Mutating a minibinder against the cyclin-dependent kinases regulatory subunit

The surface this binder covered on the cyclin-dependent kinases regulatory subunit consisted of several strands, their adjoining loops and part of a helix near the C-terminus. It mixed aromatic and aliphatic side chains with a number of acidic ones.

Target sequence: MTHELAARIEYSEKYVDDTHEYRHVLLPKEMQRSLPDRLLAETEWRQLGVQQSRGWVHYAIHKPEPHILLFRRPLGTDPTTGRVNSSMEREAKEKYAQEMGQVRQ

Starting 66-residue minibinder: GEEEEEEEEDDANLTPKQRRARYVYRFNKKIFRRLRRSGDQSDRKLEVLDRNLRIFKRRYRRALRQ

A model of the two together, with the target as the first chain:
């Protein structure tokens, strides 16, 4: 049963602003009963079966559907360690500005 | 002359790549509107959501042309 529920977890494409990248992860609705009415620590959402790299923070709750998990992490986060340094942050922000310039209207 | 009616929900005439782009746009649109209703997002954050939704819409329209 847990394997089937984890297989139904949906992961959005990342979206960005000038300081963070974001993702929302949609849990099966059946898992909603298992969610506390608070933000989840990393160990907690990994125990639900969410599989993603390091550095993601569950930063907000969408109250009508709390099983939609809202994640963010700073631009330039190293996905292996979850840490950011000044060089990685600067490079990521430069890449963001270039990409936004190409798609900005 | 953009094709706003091309937001049809029917999958019959879309490639897998086009269906993915439509899903990304529509899924994010739904979630972003719900976040707006929660009342706990700053004006700056709502602006970021709106900007990224426009980007997803443009990517979907671009995928339709390919």
């Amino acid at each position: 049963m847990t394997h089937e529920l984890a297989a139904r977890i949906e992961y959005s494409e990342k979206y960005v602003d000038d300081t963070h990248e974001y993702r929302h992860v949609l849990l099966p609705k059946e898992m909603q009963r298992s969610l506390p009415d608070r933000l989840l620590a990393e160990t907690e959402w990994r125990q639900l079966g969410v599989q993603q790299s390091r550095g993601w923070v569950h930063y907000a709750i969408h109250k009508p559907e709390p099983h939609i998990l809202l994640f963010r992490r700073p631009l330039g986060t190293d996905p292996t360690t979850g840490r950011v340094n000044s060089s990685m942050e600067r490079e990521a922000k430069e890449k963001y500005a270039q990409e936004m310039g190409q798609v900005r209207q | 002359g953009e094709e706003e009616e091309e937001e049809e929900e029917d999958d019959a005439n879309l490639t897998p790549k086009q269906r993915r782009a439509r899903y990304v746009y529509r899924f994010n649109k739904k979630i972003f509107r719900r976040l707006r209703r929660s009342g706990d997002q700053s004006d700056r954050k709502l602006e970021v959501l709106d900007r990224n939704l426009r980007i997803f819409k443009r990517r979907y329209r671009r995928a339709l042309r390919q």

The binder met this surface with two helices and the loop between them. All structures and binding changes here came from a computational model, and none was measured.

1. The predicted effect of Phe32Trp and Asp40Asn on binding, judged against the starting design, was a reduction. Binder Phe32, in helix 1, had rested against target Tyr15, while Asp40, in the binder's loop, had grazed target Ile61. The mutant could not be placed reliably, so the cause stayed unclear.

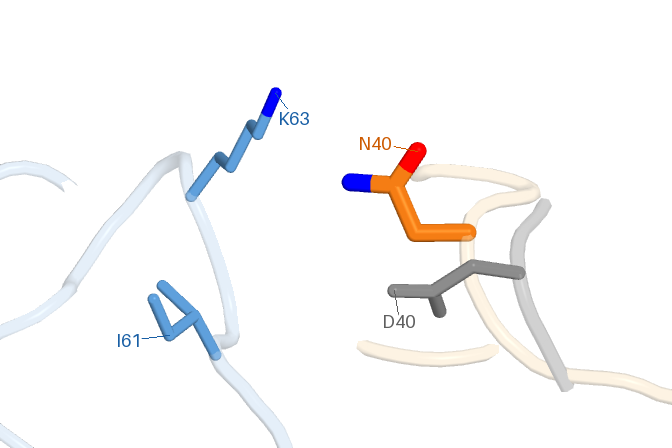
Asp40Asn, with the old side chain in gray, the new one in orange, and target Ile61 and Lys63 in blue. Throughout, dashed lines are the polar contacts of just the one model drawn; a bond that most other predictions lack is treated as absent in the text.

2. The effect of Phe27Met and Asp40Trp on predicted binding was strongly favorable, and both were kept. Binder Trp40 lay against target His62, Lys63 and Pro64, while its neighbor Gln41 gained a hydrogen bond to His62. In helix 1, Met27 only brushed target Glu10, Tyr11 and Ser12, whereas phenylalanine had sat against Ser12 and Leu26. The broad indole covering the target loop seemed the likelier source of the gain, though neither mutation was tested alone.

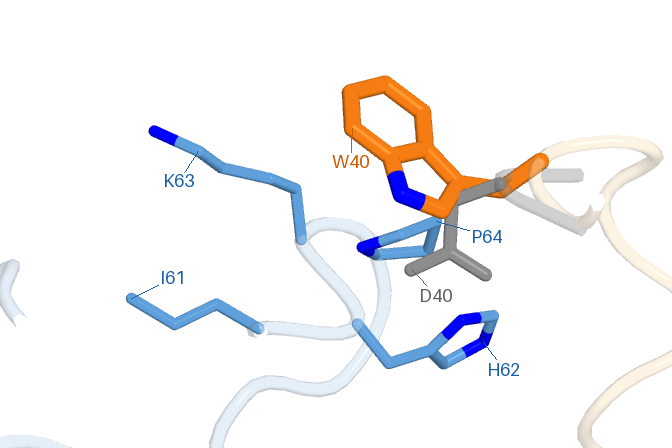
Asp40Trp beside target Ile61, His62, Lys63 and Pro64, with the old binder laid onto the new pose.

3. For modelled binding to the target, Phe32Ala with Arg59Gln was highly detrimental. The mutations removed a ring touching target Tyr15 and His24, and a helix 2 charge paired with target Glu99. Either loss could have mattered, and no dependable pose emerged.

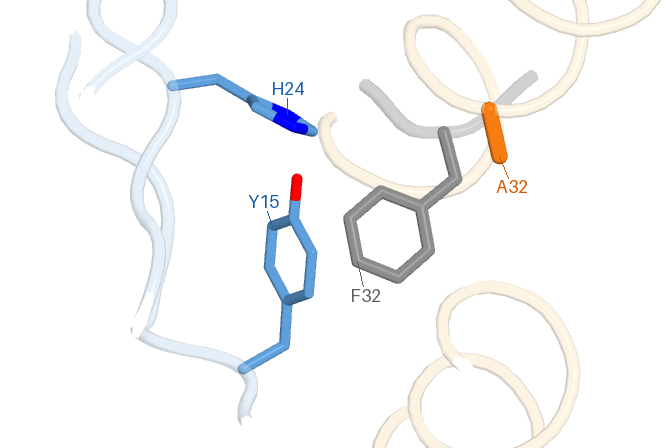
Phe32Ala beside target Tyr15 and His24.

4. The Tyr23Lys, Gln41His mutant was predicted to bind far less strongly than the best design so far. Binder His41 kept a hydrogen bond to target His62 but lost glutamine's close fit against it. In helix 1, Lys23 gave up tyrosine's faint contacts with target Tyr11 and Glu13.

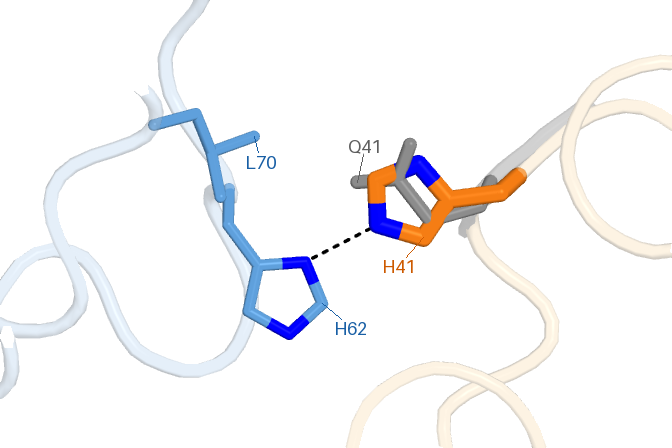
Gln41His beside target His62 and Leu70.

5. After Leu35Phe and Ile55Val, the binder was expected to bind tighter, and both were carried forward. Phe35, in helix 1, retained leucine's contacts with target His24 and His62 and also reached Ile68 and Leu70, suggesting that the ring filled this partly hydrophobic patch better. Position 55, in helix 2, shifted from target Met100 and Val103 to Glu99 and Met100. The gain came despite binder Phe32 losing its hold on target Tyr15 and His24.

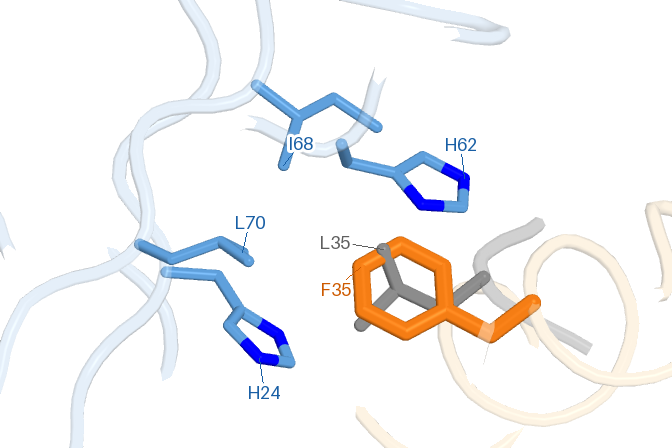
Leu35Phe among target His24, His62, Ile68 and Leu70.

6. The computed effect of Leu49Glu and Arg59Thr, judged against the best design so far, was a large reduction in binding. In helix 2, Leu49 had leaned on target Tyr15 and Arg59 had formed a salt bridge with target Glu99. Neither replacement held a lasting contact, and the binder's loop lost hydrogen bonds to the target's Ile61 backbone and His62. A carboxylate was probably a poor substitute for leucine beside an aromatic ring.

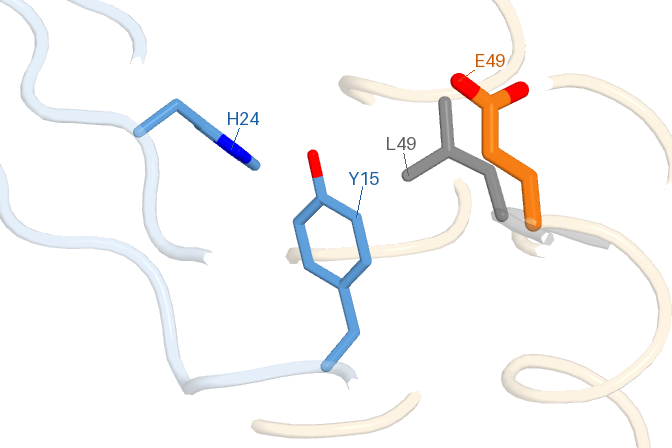
Leu49Glu beside target Tyr15 and His24.

7. The effect of Val24Asp on predicted binding was favorable, and it was kept. Like valine, the new helix 1 aspartate touched target Glu13, but it brought two negative charges together, and binder Arg20 lost its salt bridge to that glutamate. The contacts did not explain the improvement.

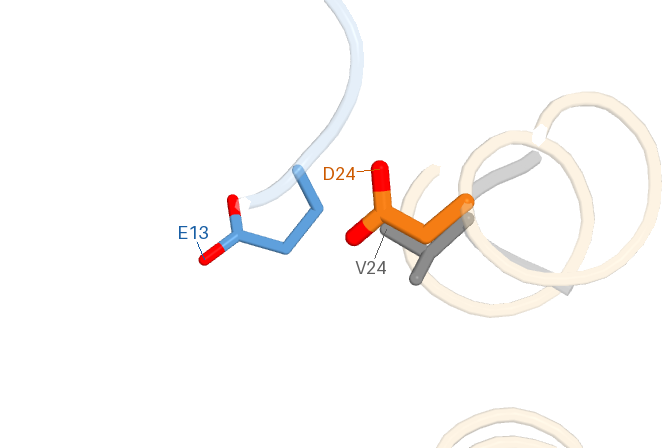
Val24Asp beside target Glu13.

8. For predicted binding, Gln41Met with Leu49Ile was very detrimental. Binder Met41, lacking glutamine's amide, lost both the hydrogen bond and the close contact with target His62. Binder Ile49 only skimmed target Tyr15, so shape may have mattered there as well as hydrophobicity.

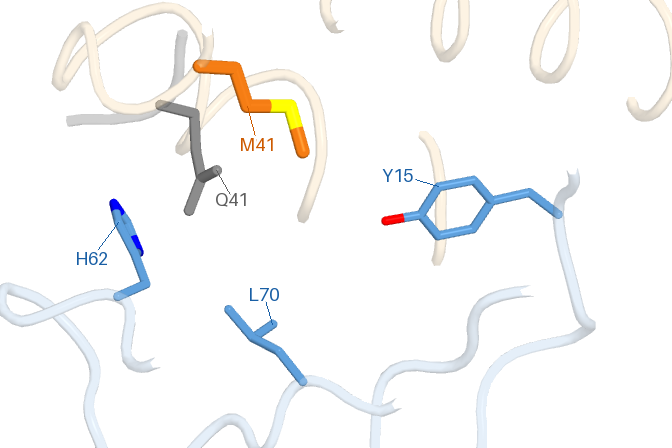
Gln41Met beside target Tyr15, His62 and Leu70.

9. The Asn52Lys, Arg54Leu mutant was modelled as binding much less strongly. In helix 2, Asn52 had lain against target Tyr15 and hydrogen-bonded to the Val16 backbone, while Arg54 had touched target Val103. A long lysine might not reproduce the short amide's geometry, but the pose was too uncertain to tell.

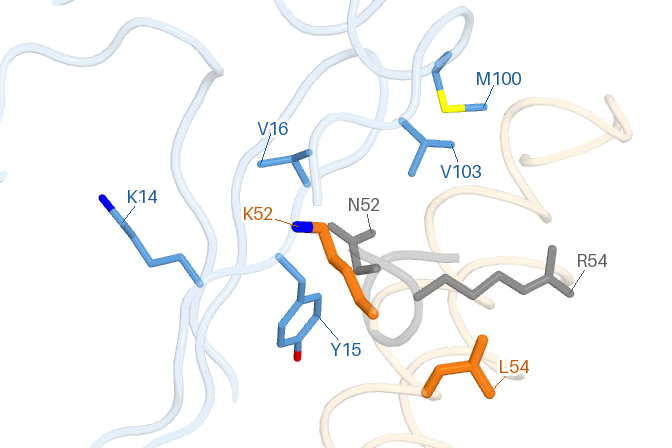
Asn52Lys and Arg54Leu with target Lys14, Tyr15, Val16, Met100 and Val103.

10. After Lys45Trp and Val48Lys, both in helix 2, the binder was predicted to bind far more loosely. Trp45 kept a hydrogen bond to target Tyr59 but lost the one to Tyr15. Binder Lys48 gained a salt bridge with target Asp17 and a hydrogen bond to Tyr22, yet gave up valine's contact with Tyr15. The new polar bonds apparently could not repay the losses around that tyrosine.

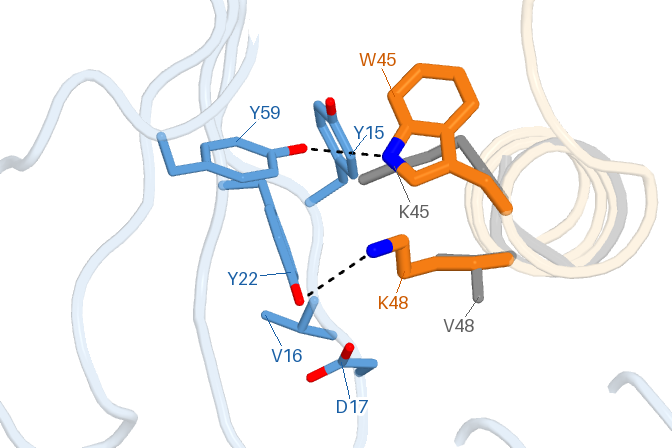
Val48Lys and Lys45Trp with target Tyr15, Val16, Asp17, Tyr22 and Tyr59.

11. Against the best design so far, the predicted effect of Gln41Leu and Val48Lys was a steep reduction in binding. Leucine's side chain could not supply the hydrogen bond to target His62, and lysine again replaced the compact valine beside target Tyr15 and Asp17. No trustworthy pose was available to check either explanation.

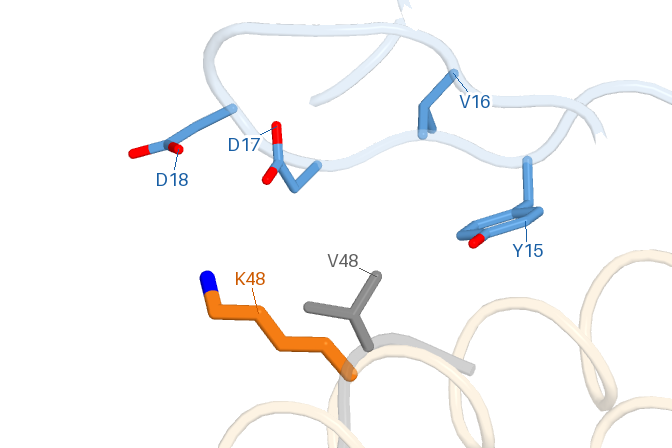
Val48Lys near target Tyr15, Val16, Asp17 and Asp18, with the mutant laid onto the earlier design's pose.

12. The effect of Phe35Tyr and Arg59Lys on computed binding was detrimental. Binder Tyr35 added a hydrogen bond to target His24 and traded Ile68 for Leu70, while binder Lys59 preserved the salt bridge with target Glu99. Burying a hydroxyl may have carried a cost, but the contacts gave no clear reason.

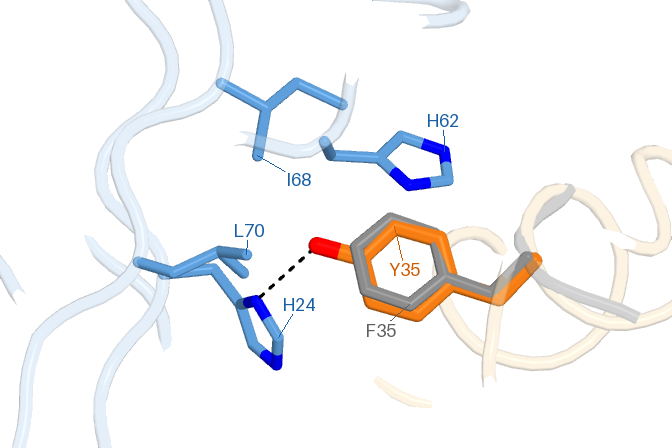
Phe35Tyr among target His24, His62, Ile68 and Leu70.

13. For binding to the target, Met27Tyr with Asn52Leu was predicted to be severely detrimental. Binder Met27 had by then settled against target Glu10, Tyr11, Ser12 and Leu26, where a rigid ring might fit less easily. Binder Leu52 lacked the amide that had bonded to the target's Val16 backbone. The mutant's own placement was unresolved.

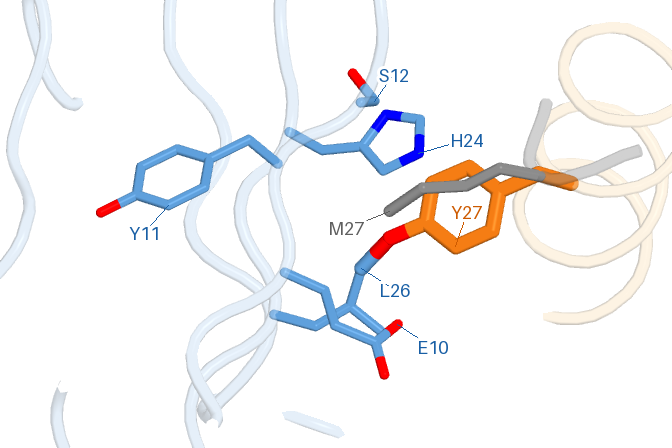
Met27Tyr beside target Glu10, Tyr11, Ser12, His24 and Leu26.

14. The Ser38Asp, Asn52Arg mutant was expected to bind far less strongly. Ser38, in helix 1, had nestled against target Pro64, and binder Asn52 against target Tyr15. Both became larger and charged, which may have spoiled these close fits, although no reliable structure showed how.

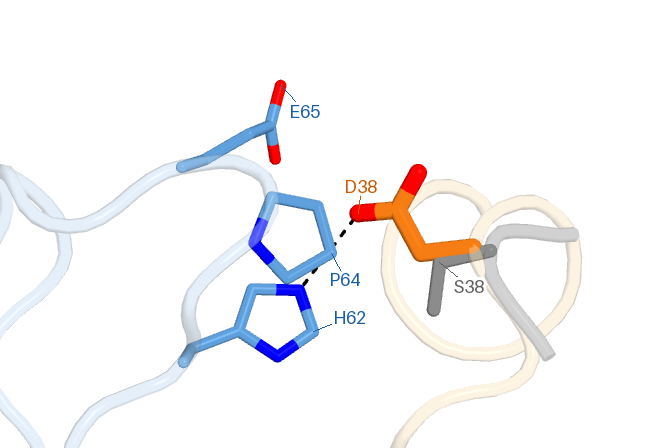
Ser38Asp beside target His62, Pro64 and Glu65.

15. After Phe35Gln and Ser38Tyr, modelled binding was much looser. A polar amide replaced the ring against target His24, His62 and Ile68, and a bulky ring replaced the serine by target Pro64. Lost hydrophobic contact and crowding were both plausible, but the binder's position remained uncertain.

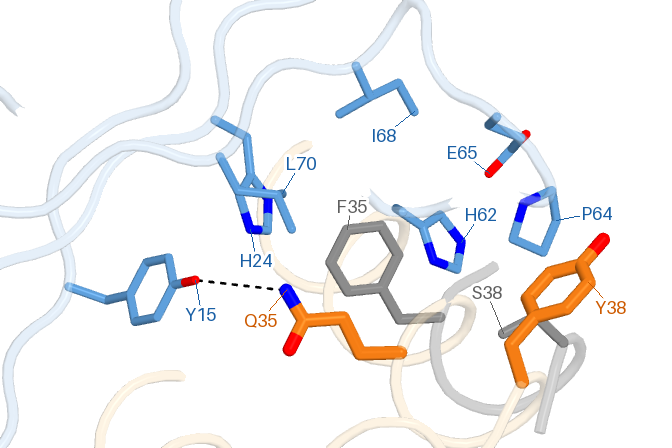
Phe35Gln and Ser38Tyr with target residues including His24, His62, Pro64 and Ile68.

16. The predicted effect of Asn28Leu and Arg54Lys on binding, judged against the best design so far, was an improvement, and both were kept. In helix 1, Asn28 had only glanced off target Ser12, Glu13 and Tyr15, whereas leucine sat against Tyr15. Binder Lys54 touched target Val103 as arginine had. The added nonpolar contact was the more evident explanation, though it was not isolated.

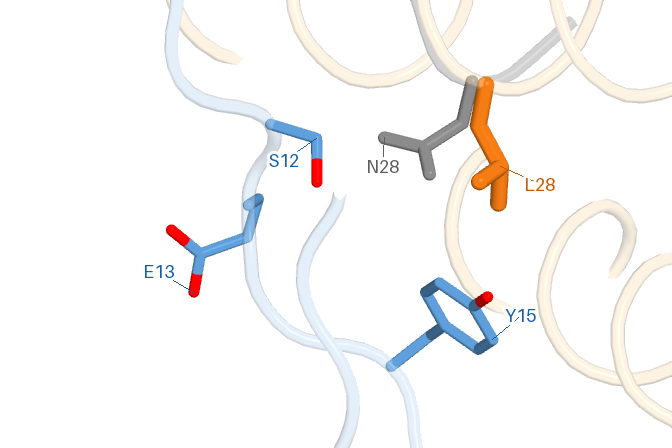
Asn28Leu beside target Ser12, Glu13 and Tyr15.

The best design overall carried Val24Asp, Phe27Met, Asn28Leu, Leu35Phe, Asp40Trp, Arg54Lys and Ile55Val. It was predicted to bind far better than the start, with a confidently modelled interface.

Final sequence: GEEEEEEEEDDANLTPKQRRARYDYRMLKKIFRRFRRSGWQSDRKLEVLDRNLKVFKRRYRRALRQ

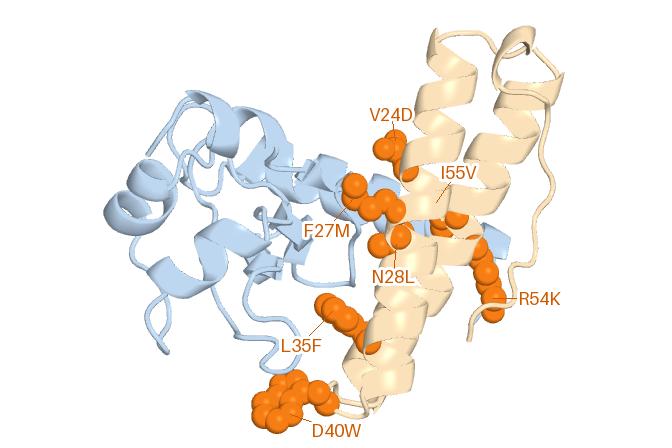
The final complex, with the target pale blue, the binder pale orange and the side chains that differ from the start as orange spheres.

For this target, the predictions favored surrounding its Tyr15 with the binder's nonpolar Leu28, Val48, Leu49 and Phe56, supported by hydrogen bonds from Lys45 and Asn52. Around target His62, they favored phenylalanine at binder position 35, a small serine at 38, tryptophan at 40 and glutamine at 41. Binder arginines at 34, 44 and 59 paired with target acids, and a flexible Met27 lay along the target strand. Most of these preferences were inferred from paired mutations or contacts, and only Asp24 was shown to help on its own.

The predictions disfavored mutants that replaced binder Gln41 or Asn52, put a charge at 48 or 49, added polarity at 35, enlarged 38, or changed Phe32 or Arg59. Extra hydrogen bonds and salt bridges were no guarantee of better predicted binding, particularly when contact with target Tyr15 was lost along the way.